# Designing a nanobody against a bacterial response regulatory domain

The target was a bacterial response regulatory domain-containing protein.

Target sequence: MARILVIDDDIQICEMLSQMLQKEGFEVAYAENGIKAGRIYRAIFVDLVITDIIMPDKEGLETIVELRRDFPDIKIIAISGGGRVGPEPYLKMAKSMGAMFTFVKPIDRGELVDAIHKALGSEKK

Starting nanobody, numbered sequentially along the chain: DVQLQASGGGSVQAGGSLRLSCVASQNVFENALAGWYRQVPGSQRERVALIYRDITAYAGSVEGRFTISRDNAKNSIYLQMNNLKPEDSAVYYCRALSLYDYWGQGTQVTVSS

Predicted structure:
Amino acid sequence: MARILVIDDDIQICEMLSQMLQKEGFEVAYAENGIKAGRIYRAIFVDLVITDIIMPDKEGLETIVELRRDFPDIKIIAISGGGRVGPEPYLKMAKSMGAMFTFVKPIDRGELVDAIHKALGSEKK
Amino acid sequence: DVQLQASGGGSVQAGGSLRLSCVASQNVFENALAGWYRQVPGSQRERVALIYRDITAYAGSVEGRFTISRDNAKNSIYLQMNNLKPEDSAVYYCRALSLYDYWGQGTQVTVSS
């Protein structure tokens, strides 16, 4: 059973993603910031991280850099939405930093689940 | 030890321009998430502009007016600030985040109406 860590300071988003992913058979933990995410990642085995990278005063891109620095084998999916600024430069930057897939909110469940399987290598035969 | 030295701040009237510079003692910007942040006393530090490799991103409040650039040969990043507004007044900090998290000491920008 793969374990997913969701990083988002919006509890409603964390709860929605948790419920969606649990129905797909994943274990889900969440953290409201990168510091707590790092602590959880060290304390339990996490197979993949999903992180929001665009929040008005938040450190989403910085979180990707810090997690990749501390955990070089970490697998990351970046999501963005909710801002006045179009997300494309931030998503492109996240991809360049090592995010394996990127999404714009609202997130299509099937596309996200497919990306998770690709990131974990479970679709490869 | 890596040192980041920010400079180029000053006082300017609204509509004016300034160019901030951040020089590092070693090559730390080439593979870092580098950028400029600003802080008004009593407020949280906010992201202004970022550069990573060839990709730049800006806060909505400065997009179209500010331009970040990097010169790896000079171990420097820059922030060209055009059409300045009083709300741009703040201490501006440069940062390089990679294996280590380096911050400059800040440079004051004051825009009068």

Every structure and binding outcome described here was predicted by computer, and none was measured.

Trial 1. The first substitution was Leu99→Gln in the binder's CDR3 loop, where leucine rested against target Arg69. Predicted affinity increased, and the variant became the parent sequence, the base for further substitutions. Gln99 only grazed Arg69, so the contacts did not explain the gain. A polar amide may simply have suited this charged neighbourhood.

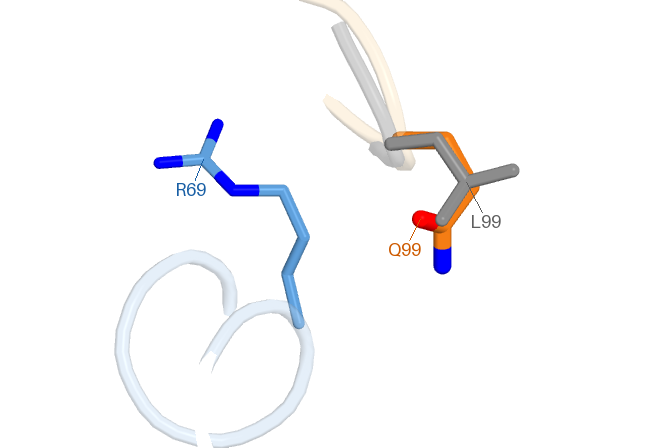
Leu99→Gln beside target Arg69, with the old side chain in gray, the new one in orange and the target in blue. Dashes in these pictures mark polar contacts in a single prediction; the text follows the consensus of the predictions, so the two can differ.

Trial 2. Ile51→Leu and Tyr52→Arg were made together in CDR2. Ile51 only brushed target Met93, while Tyr52 lay across Met93, Ser96 and Met97 on a target helix. The pair was predicted to weaken binding greatly and was dropped. Arg52 kept both methionines but lost Ser96, and binder Arg53 lost its hydrogen bond to that serine. A charged side chain probably fitted this largely nonpolar patch poorly, though Leu51 may have contributed.

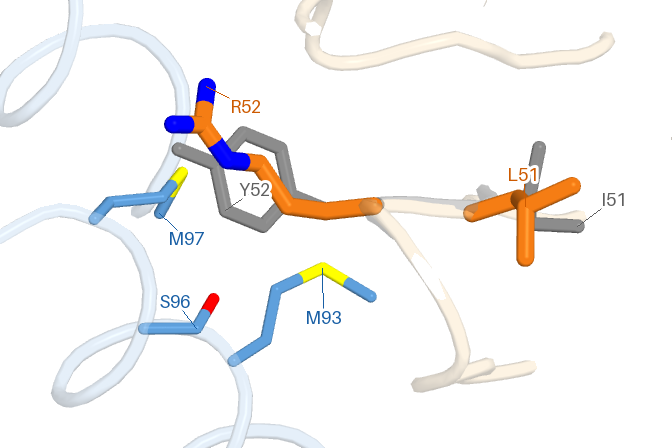
Tyr52→Arg and Ile51→Leu with target Met93, Ser96 and Met97.

Trial 3. Tyr52→Phe removed just the hydroxyl from the ring covering target Met93, Ser96 and Met97. Predicted affinity was essentially unchanged, and the parent sequence kept tyrosine. Phenylalanine touched the same residues, suggesting that the ring did the work and the hydroxyl added little.

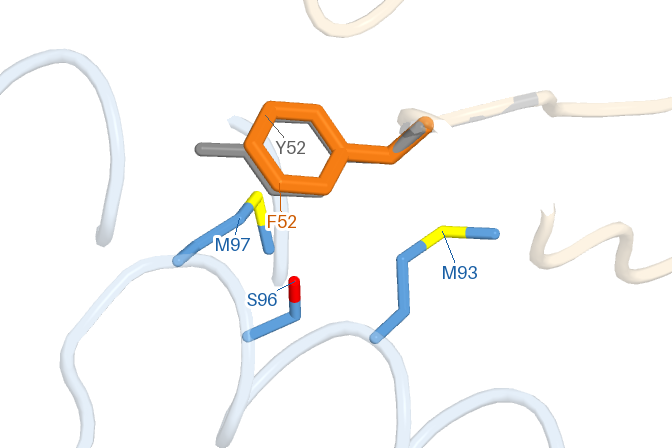
Tyr52→Phe with target Met93, Ser96 and Met97.

Trial 4. Ala59→Val changed a CDR2 residue that skimmed target Tyr90, and Leu97→Phe changed a CDR3 residue seated on target Glu62, Val65 and Glu66. By the model, this variant was more likely to bind, and both substitutions entered the parent sequence. Phe97 occupied the same stretch of helix, while Val59 stayed marginal. Binder Leu50 gained contact with target Tyr90, and the backbone of binder Gln99 formed a hydrogen bond to target Arg69. In exchange, binder Leu33 left target Val65, and binder Tyr37 and Arg47 lost hydrogen bonds to target Glu62 and the Lys58 backbone, respectively. The broad ring plausibly covered the helix better, but this trial alone could not assign credit.

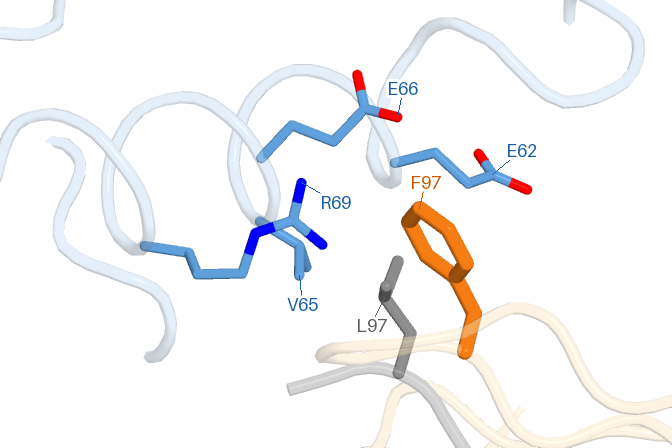
Leu97→Phe with target Glu62, Val65, Glu66 and Arg69.

Trial 5. Tyr58→Asn replaced a CDR2 residue whose backbone was hydrogen-bonded to target Tyr90. The modelled binding stayed about the same, and the substitution was not kept. Asn58 made the same bond, which needs no particular side chain, and that probably explained the tolerance. Elsewhere, binder Leu33 regained target Val65 while binder Leu50 lost Tyr90.

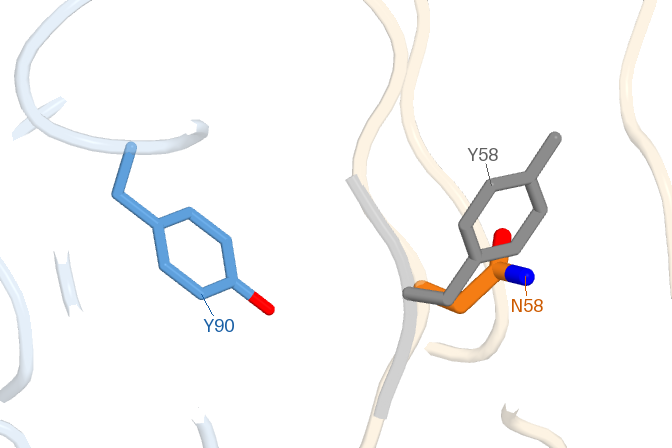
Tyr58→Asn beside target Tyr90.

Trial 6. Leu50→Ile was paired with the reversion Val59→Ala in CDR2. Leu50 sat against target Tyr90 and Met93, whereas Val59 hardly reached Tyr90. The pair was predicted to strengthen binding and was carried forward, giving a parent sequence with Ile50, Phe97 and Gln99. Ile50 touched the same residues as leucine, and Ala59 made no lasting contact. Isoleucine branches closer to the backbone and may have fitted more snugly, but the contacts did not show which change helped.

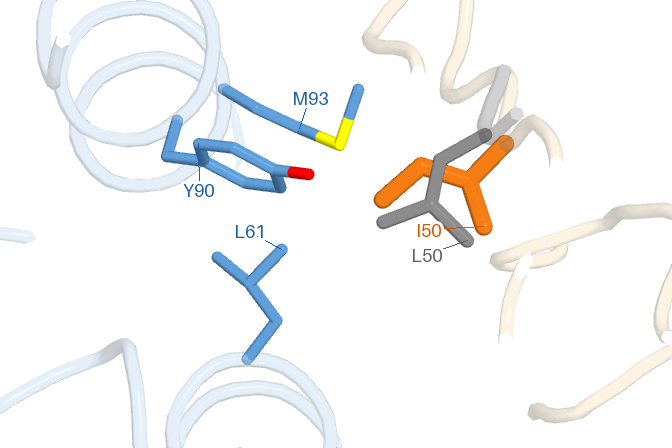
Leu50→Ile with target Leu61, Tyr90 and Met93.

Trial 7. Ile51→Leu, at the fringe of target Met93, was combined with Phe97→Ile, which replaced the ring on target Glu62, Val65 and Glu66. Predicted affinity decreased sharply, so neither was retained. Ile97 no longer reached Glu66, and binder Asp101 now lay near that like-charged residue, although binder Leu33 and Tyr37 recovered their contacts with target Val65 and Glu62. Reduced coverage and charge repulsion were plausible causes, with Leu51 again a possible contributor.

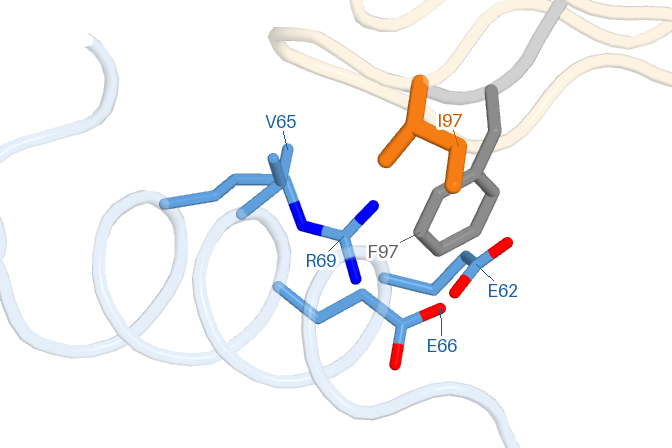
Phe97→Ile with target Glu62, Val65, Glu66 and Arg69.

Trial 8. Ala57→Glu lengthened a small CDR2 side chain that nestled against target Tyr90. This substitution alone made the nanobody much less likely to bind, by the model, and it was discarded. Glu57 touched target Pro89, Tyr90 and Met93 and hydrogen-bonded to the Tyr90 backbone. Those added contacts probably could not repay the cost of drawing a carboxylate out of water with no positive partner.

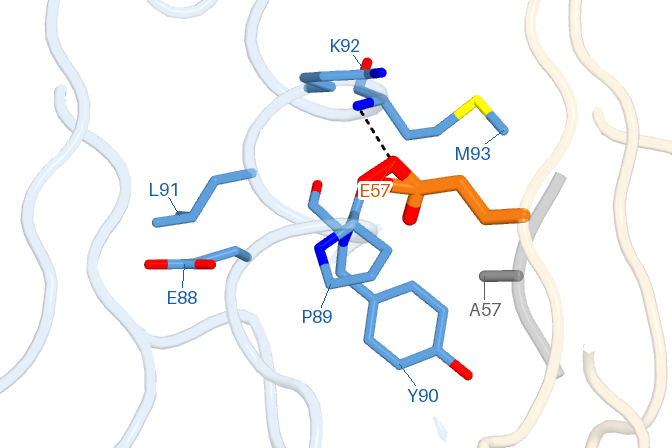
Ala57→Glu with the target segment from Glu88 to Met93.

Trial 9. Ile50→Leu and Phe97→His altered the residue on target Tyr90 and Met93 and the ring on target Glu62, Val65 and Glu66. Together they were predicted to weaken binding severely, and the parent sequence stood. Both new residues kept those partners. Binder Arg53 lost its hydrogen bond to target Ser96, while binder Leu33 and Ala57 picked up target Val65 and Pro89. Histidine's smaller, more polar ring may have been a poor match for Val65, though its effect was not separated from that of Leu50.

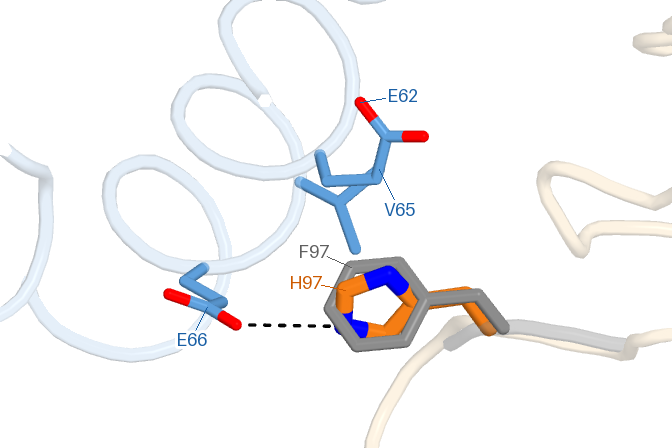
Phe97→His with target Glu62, Val65 and Glu66.

Trial 10. Ile50→Arg and Tyr52→Phe changed two CDR2 residues that between them covered target Tyr90, Met93, Ser96 and Met97. A large decrease in predicted affinity ruled the pair out. Phe52 held its contacts, but Arg50 abandoned Tyr90 and Met93 for a salt bridge with target Glu62. Binder Leu33 traded Met97 for target Val65, and binder Tyr37 bonded to Glu62. Since Tyr52→Phe had been neutral earlier, arginine was the likelier cause, its salt bridge apparently no replacement for nonpolar packing.

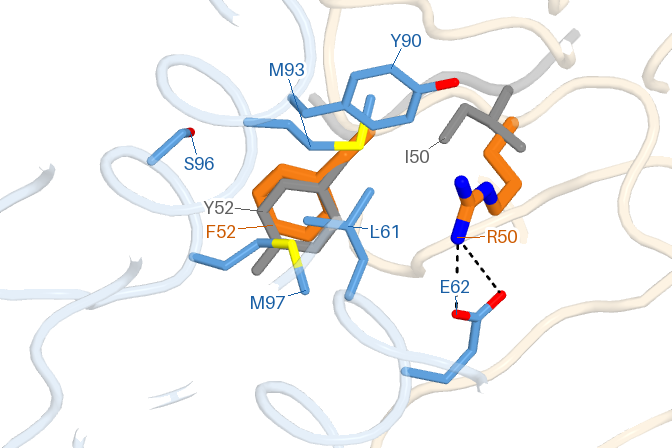
Tyr52→Phe and Ile50→Arg with target Leu61, Glu62, Tyr90, Met93, Ser96 and Met97.

Trial 11. Leu33→Phe enlarged a CDR1 residue touching target Leu61, Glu62 and Met97, while Ile50→Val shortened the one on target Tyr90 and Met93. The model rated the variant far less likely to bind, and it was set aside. Phe33 added contact with Met93, and Val50 lost Tyr90. Either crowding by the ring or a gap left by valine could have been responsible.

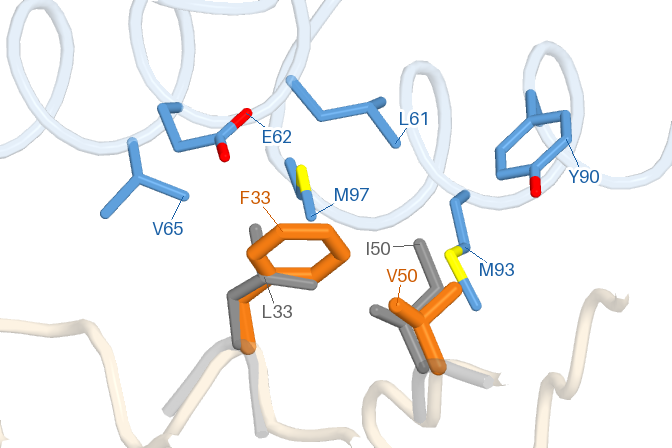
Leu33→Phe and Ile50→Val with target Leu61, Glu62, Val65, Tyr90, Met93 and Met97.

Trial 12. Leu33→Tyr came with Arg95→Leu in CDR3. Leu33 lay against target Leu61, Glu62 and Met97, and Arg95 formed a salt bridge with Glu62 in the parent sequence. Predicted affinity decreased steeply, and both were rejected. The model could not place this nanobody reliably, so its contacts were unknown. Losing a charge pair and adding a bulky ring were both possible reasons.

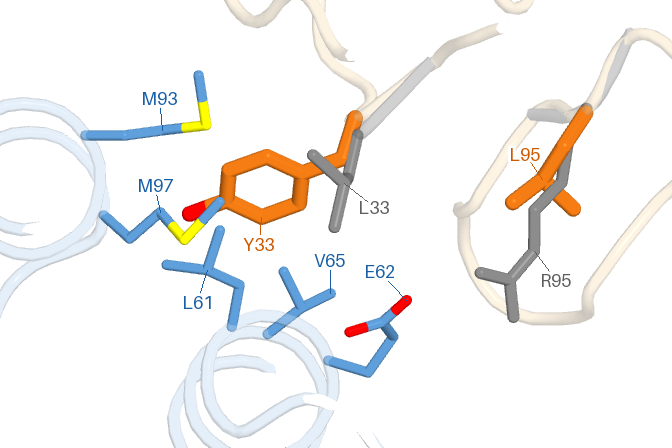
Leu33→Tyr and Arg95→Leu, laid onto the parent's pose, with target Leu61, Glu62, Val65, Met93 and Met97.

Trial 13. Tyr52→Arg replaced the ring over target Met93, Ser96 and Met97, and Gln99→Glu changed the residue whose backbone bonded to target Arg69. The combination was predicted to weaken binding greatly and was not adopted. No dependable binding geometry emerged, leaving no evidence that Glu99 paired with Arg69. The result echoed trial 2, although Arg52 had a companion substitution both times.

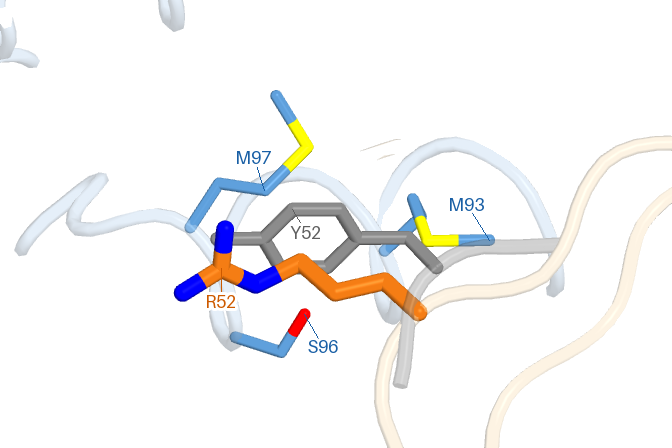
Tyr52→Arg with target Met93, Ser96 and Met97.

Trial 14. Leu33→Ile and Tyr52→Asp changed two residues that shared target Met97, the first also touching Leu61 and Glu62, the second Met93 and Ser96. Binding became far less likely, by the model, and the parent sequence was retained. The predicted arrangement was too uncertain to interpret. On chemical grounds, a short, charged aspartate seemed a poor cover for methionines, but Ile33 could also have mattered.

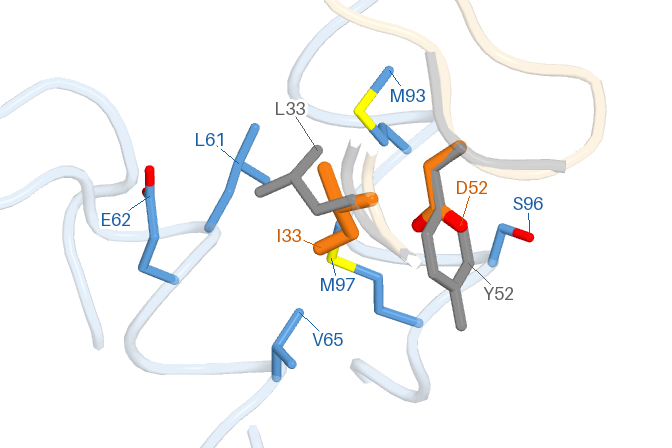
Leu33→Ile and Tyr52→Asp, laid onto the parent's pose, with target Leu61, Glu62, Val65, Met93, Ser96 and Met97.

Trial 15. Tyr52→Ile put a branched side chain in place of the ring on target Met93, Ser96 and Met97, while Arg95→Glu reversed the charge facing target Glu62. Predicted affinity decreased, and the variant was dropped. The nanobody was modelled in a different pose, with Ile52 on target Ala29 and Ile40, and Glu95 paired with target Arg39. Repulsion from Glu62 may have disfavored the original site.

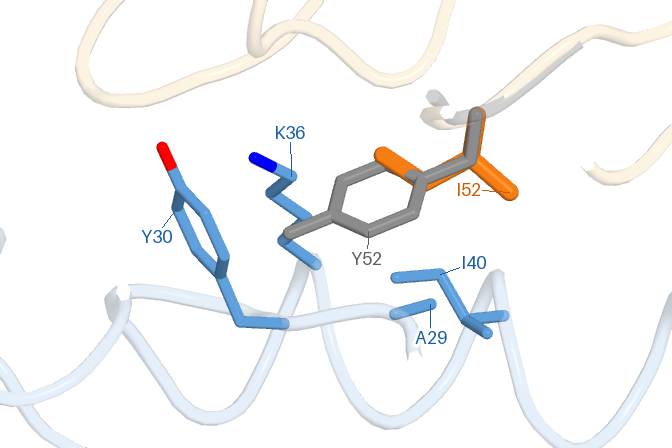
Tyr52→Ile with target Ala29, Tyr30, Lys36 and Ile40, the parent binder laid onto the new pose.

Trial 16. Tyr52→Met, facing target Met93, Ser96 and Met97, was tested with Gln99→Trp, at the backbone link to target Arg69. The pair was predicted to weaken binding substantially and went no further. Met52 kept the methionines but lost Ser96, as did binder Arg53, and binder Leu33 lost Met97. Trp99 leaned on Arg69 without the hydrogen bond. Nonpolar character alone may not have sufficed at position 52, although tryptophan could have shared the blame.

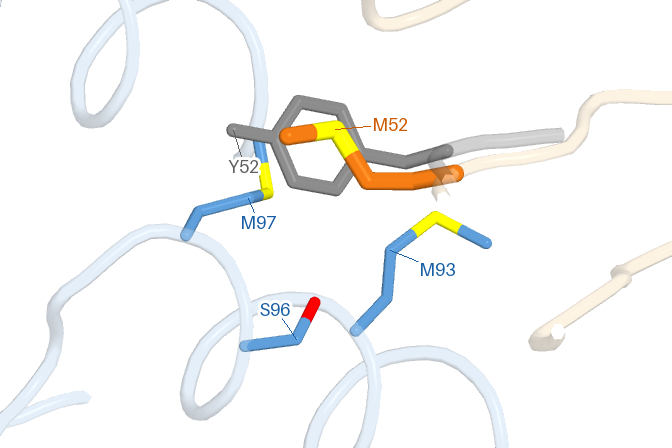
Tyr52→Met with target Met93, Ser96 and Met97.

Trial 17. Ala57→Thr and Tyr58→Arg changed neighbours in CDR2. Ala57 rested on target Tyr90, while Tyr58 by now only skirted target Val85 and Tyr90. Predicted affinity decreased by a wide margin, so neither was kept. Thr57 touched target Pro89 as well as Tyr90, Arg58 stayed peripheral, and binder Ile50 lost Tyr90. Taken with trial 8, this hinted that larger residues fitted poorly at position 57, though arginine's role was unresolved.

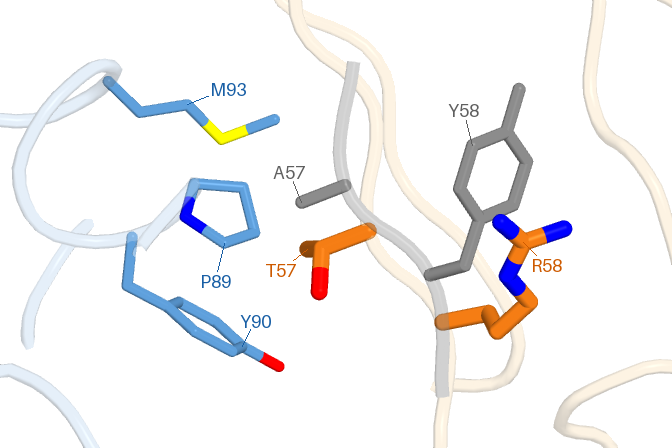
Ala57→Thr and Tyr58→Arg with target Pro89, Tyr90 and Met93.

Trial 18. Ile51→Arg altered a residue in faint contact with target Met93, and Gln99→Ile altered the one bonded through its backbone to target Arg69. By the model, the variant was less likely to bind, and it was left behind. Both interactions persisted, so the contacts offered no explanation.

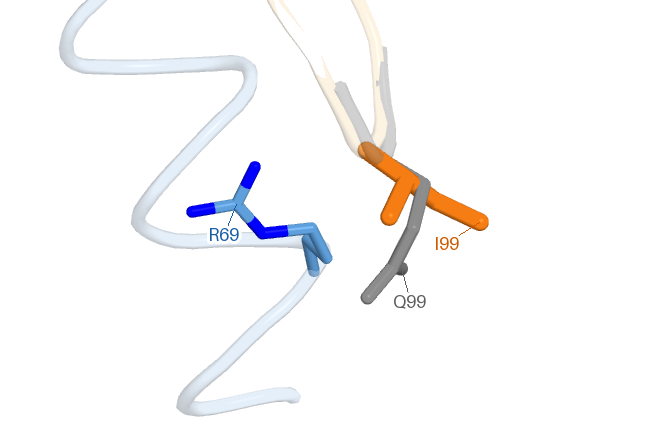
Gln99→Ile beside target Arg69.

Trial 19. Phe97→Leu restored the starting residue in place of the ring on target Glu62, Val65 and Glu66. This reversion was predicted to weaken binding greatly, and phenylalanine stayed. Leu97 touched the same residues, and binder Leu33 and Tyr37 regained Val65 and Glu62, but binder Asp101 again sat near Glu66. This single substitution isolated the value of Phe97, which may have both covered the helix more fully and kept the two acidic residues apart.

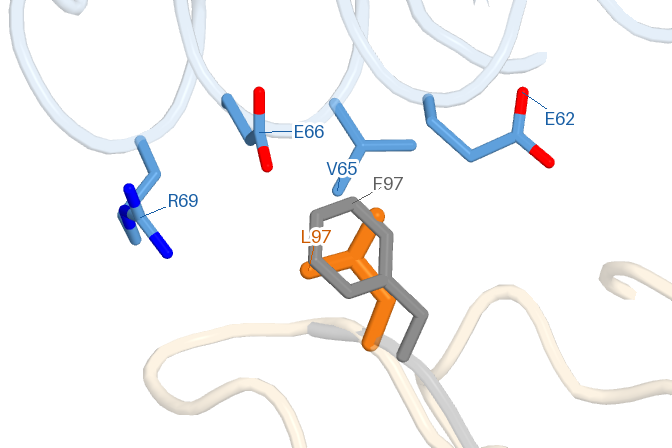
Phe97→Leu with target Glu62, Val65, Glu66 and Arg69.

The best design was the parent sequence established in trial 6, which differed from the start by Leu50→Ile, Leu97→Phe and Leu99→Gln. Its predicted binding was far better than that of the starting nanobody, and its interface was modelled with moderate confidence.

Final sequence: DVQLQASGGGSVQAGGSLRLSCVASQNVFENALAGWYRQVPGSQRERVAIIYRDITAYAGSVEGRFTISRDNAKNSIYLQMNNLKPEDSAVYYCRAFSQYDYWGQGTQVTVSS

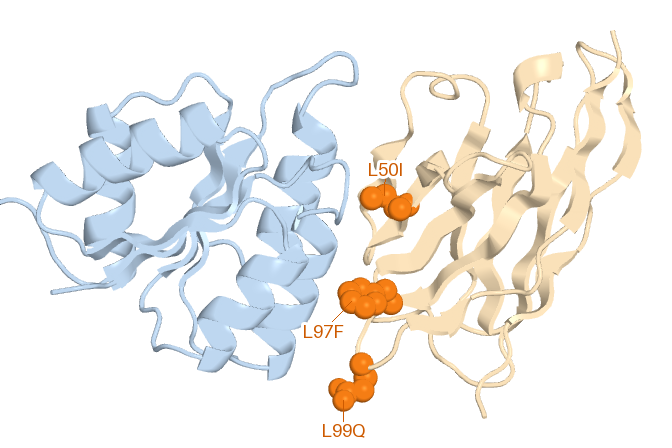
The whole final complex, with the target in pale blue, the binder in pale orange and the side chains that differ from the start as orange spheres.

Against this target, the predictions favored close nonpolar packing on two helices, supported by polar contacts. The clearest preference was for phenylalanine at binder position 97, over target Glu62, Val65 and Glu66. Around target Tyr90, Met93 and Met97, the favored binder had Leu33, Ile50, a small Ala57 and an aromatic ring at position 52, either tyrosine or phenylalanine. Binder Arg47 and Arg95 paired with target Glu62, binder Arg53 bonded to target Ser96, and binder Ile55 lay on target Lys92 and Met93, although of these only Arg95 was varied. Near target Arg69, glutamine was preferred to leucine at binder position 99.

The predictions disfavored a smaller side chain at position 97 and glutamate at 57. With less certainty, because the substitutions came in pairs, they also disfavored charge at 50 or 52, loss of the ring at 52, a bulky ring at 33 and removal of Arg95. Extra contacts alone did not reliably raise predicted affinity, and the favored side chains appeared to be those matching the size and polarity of the surface beneath them.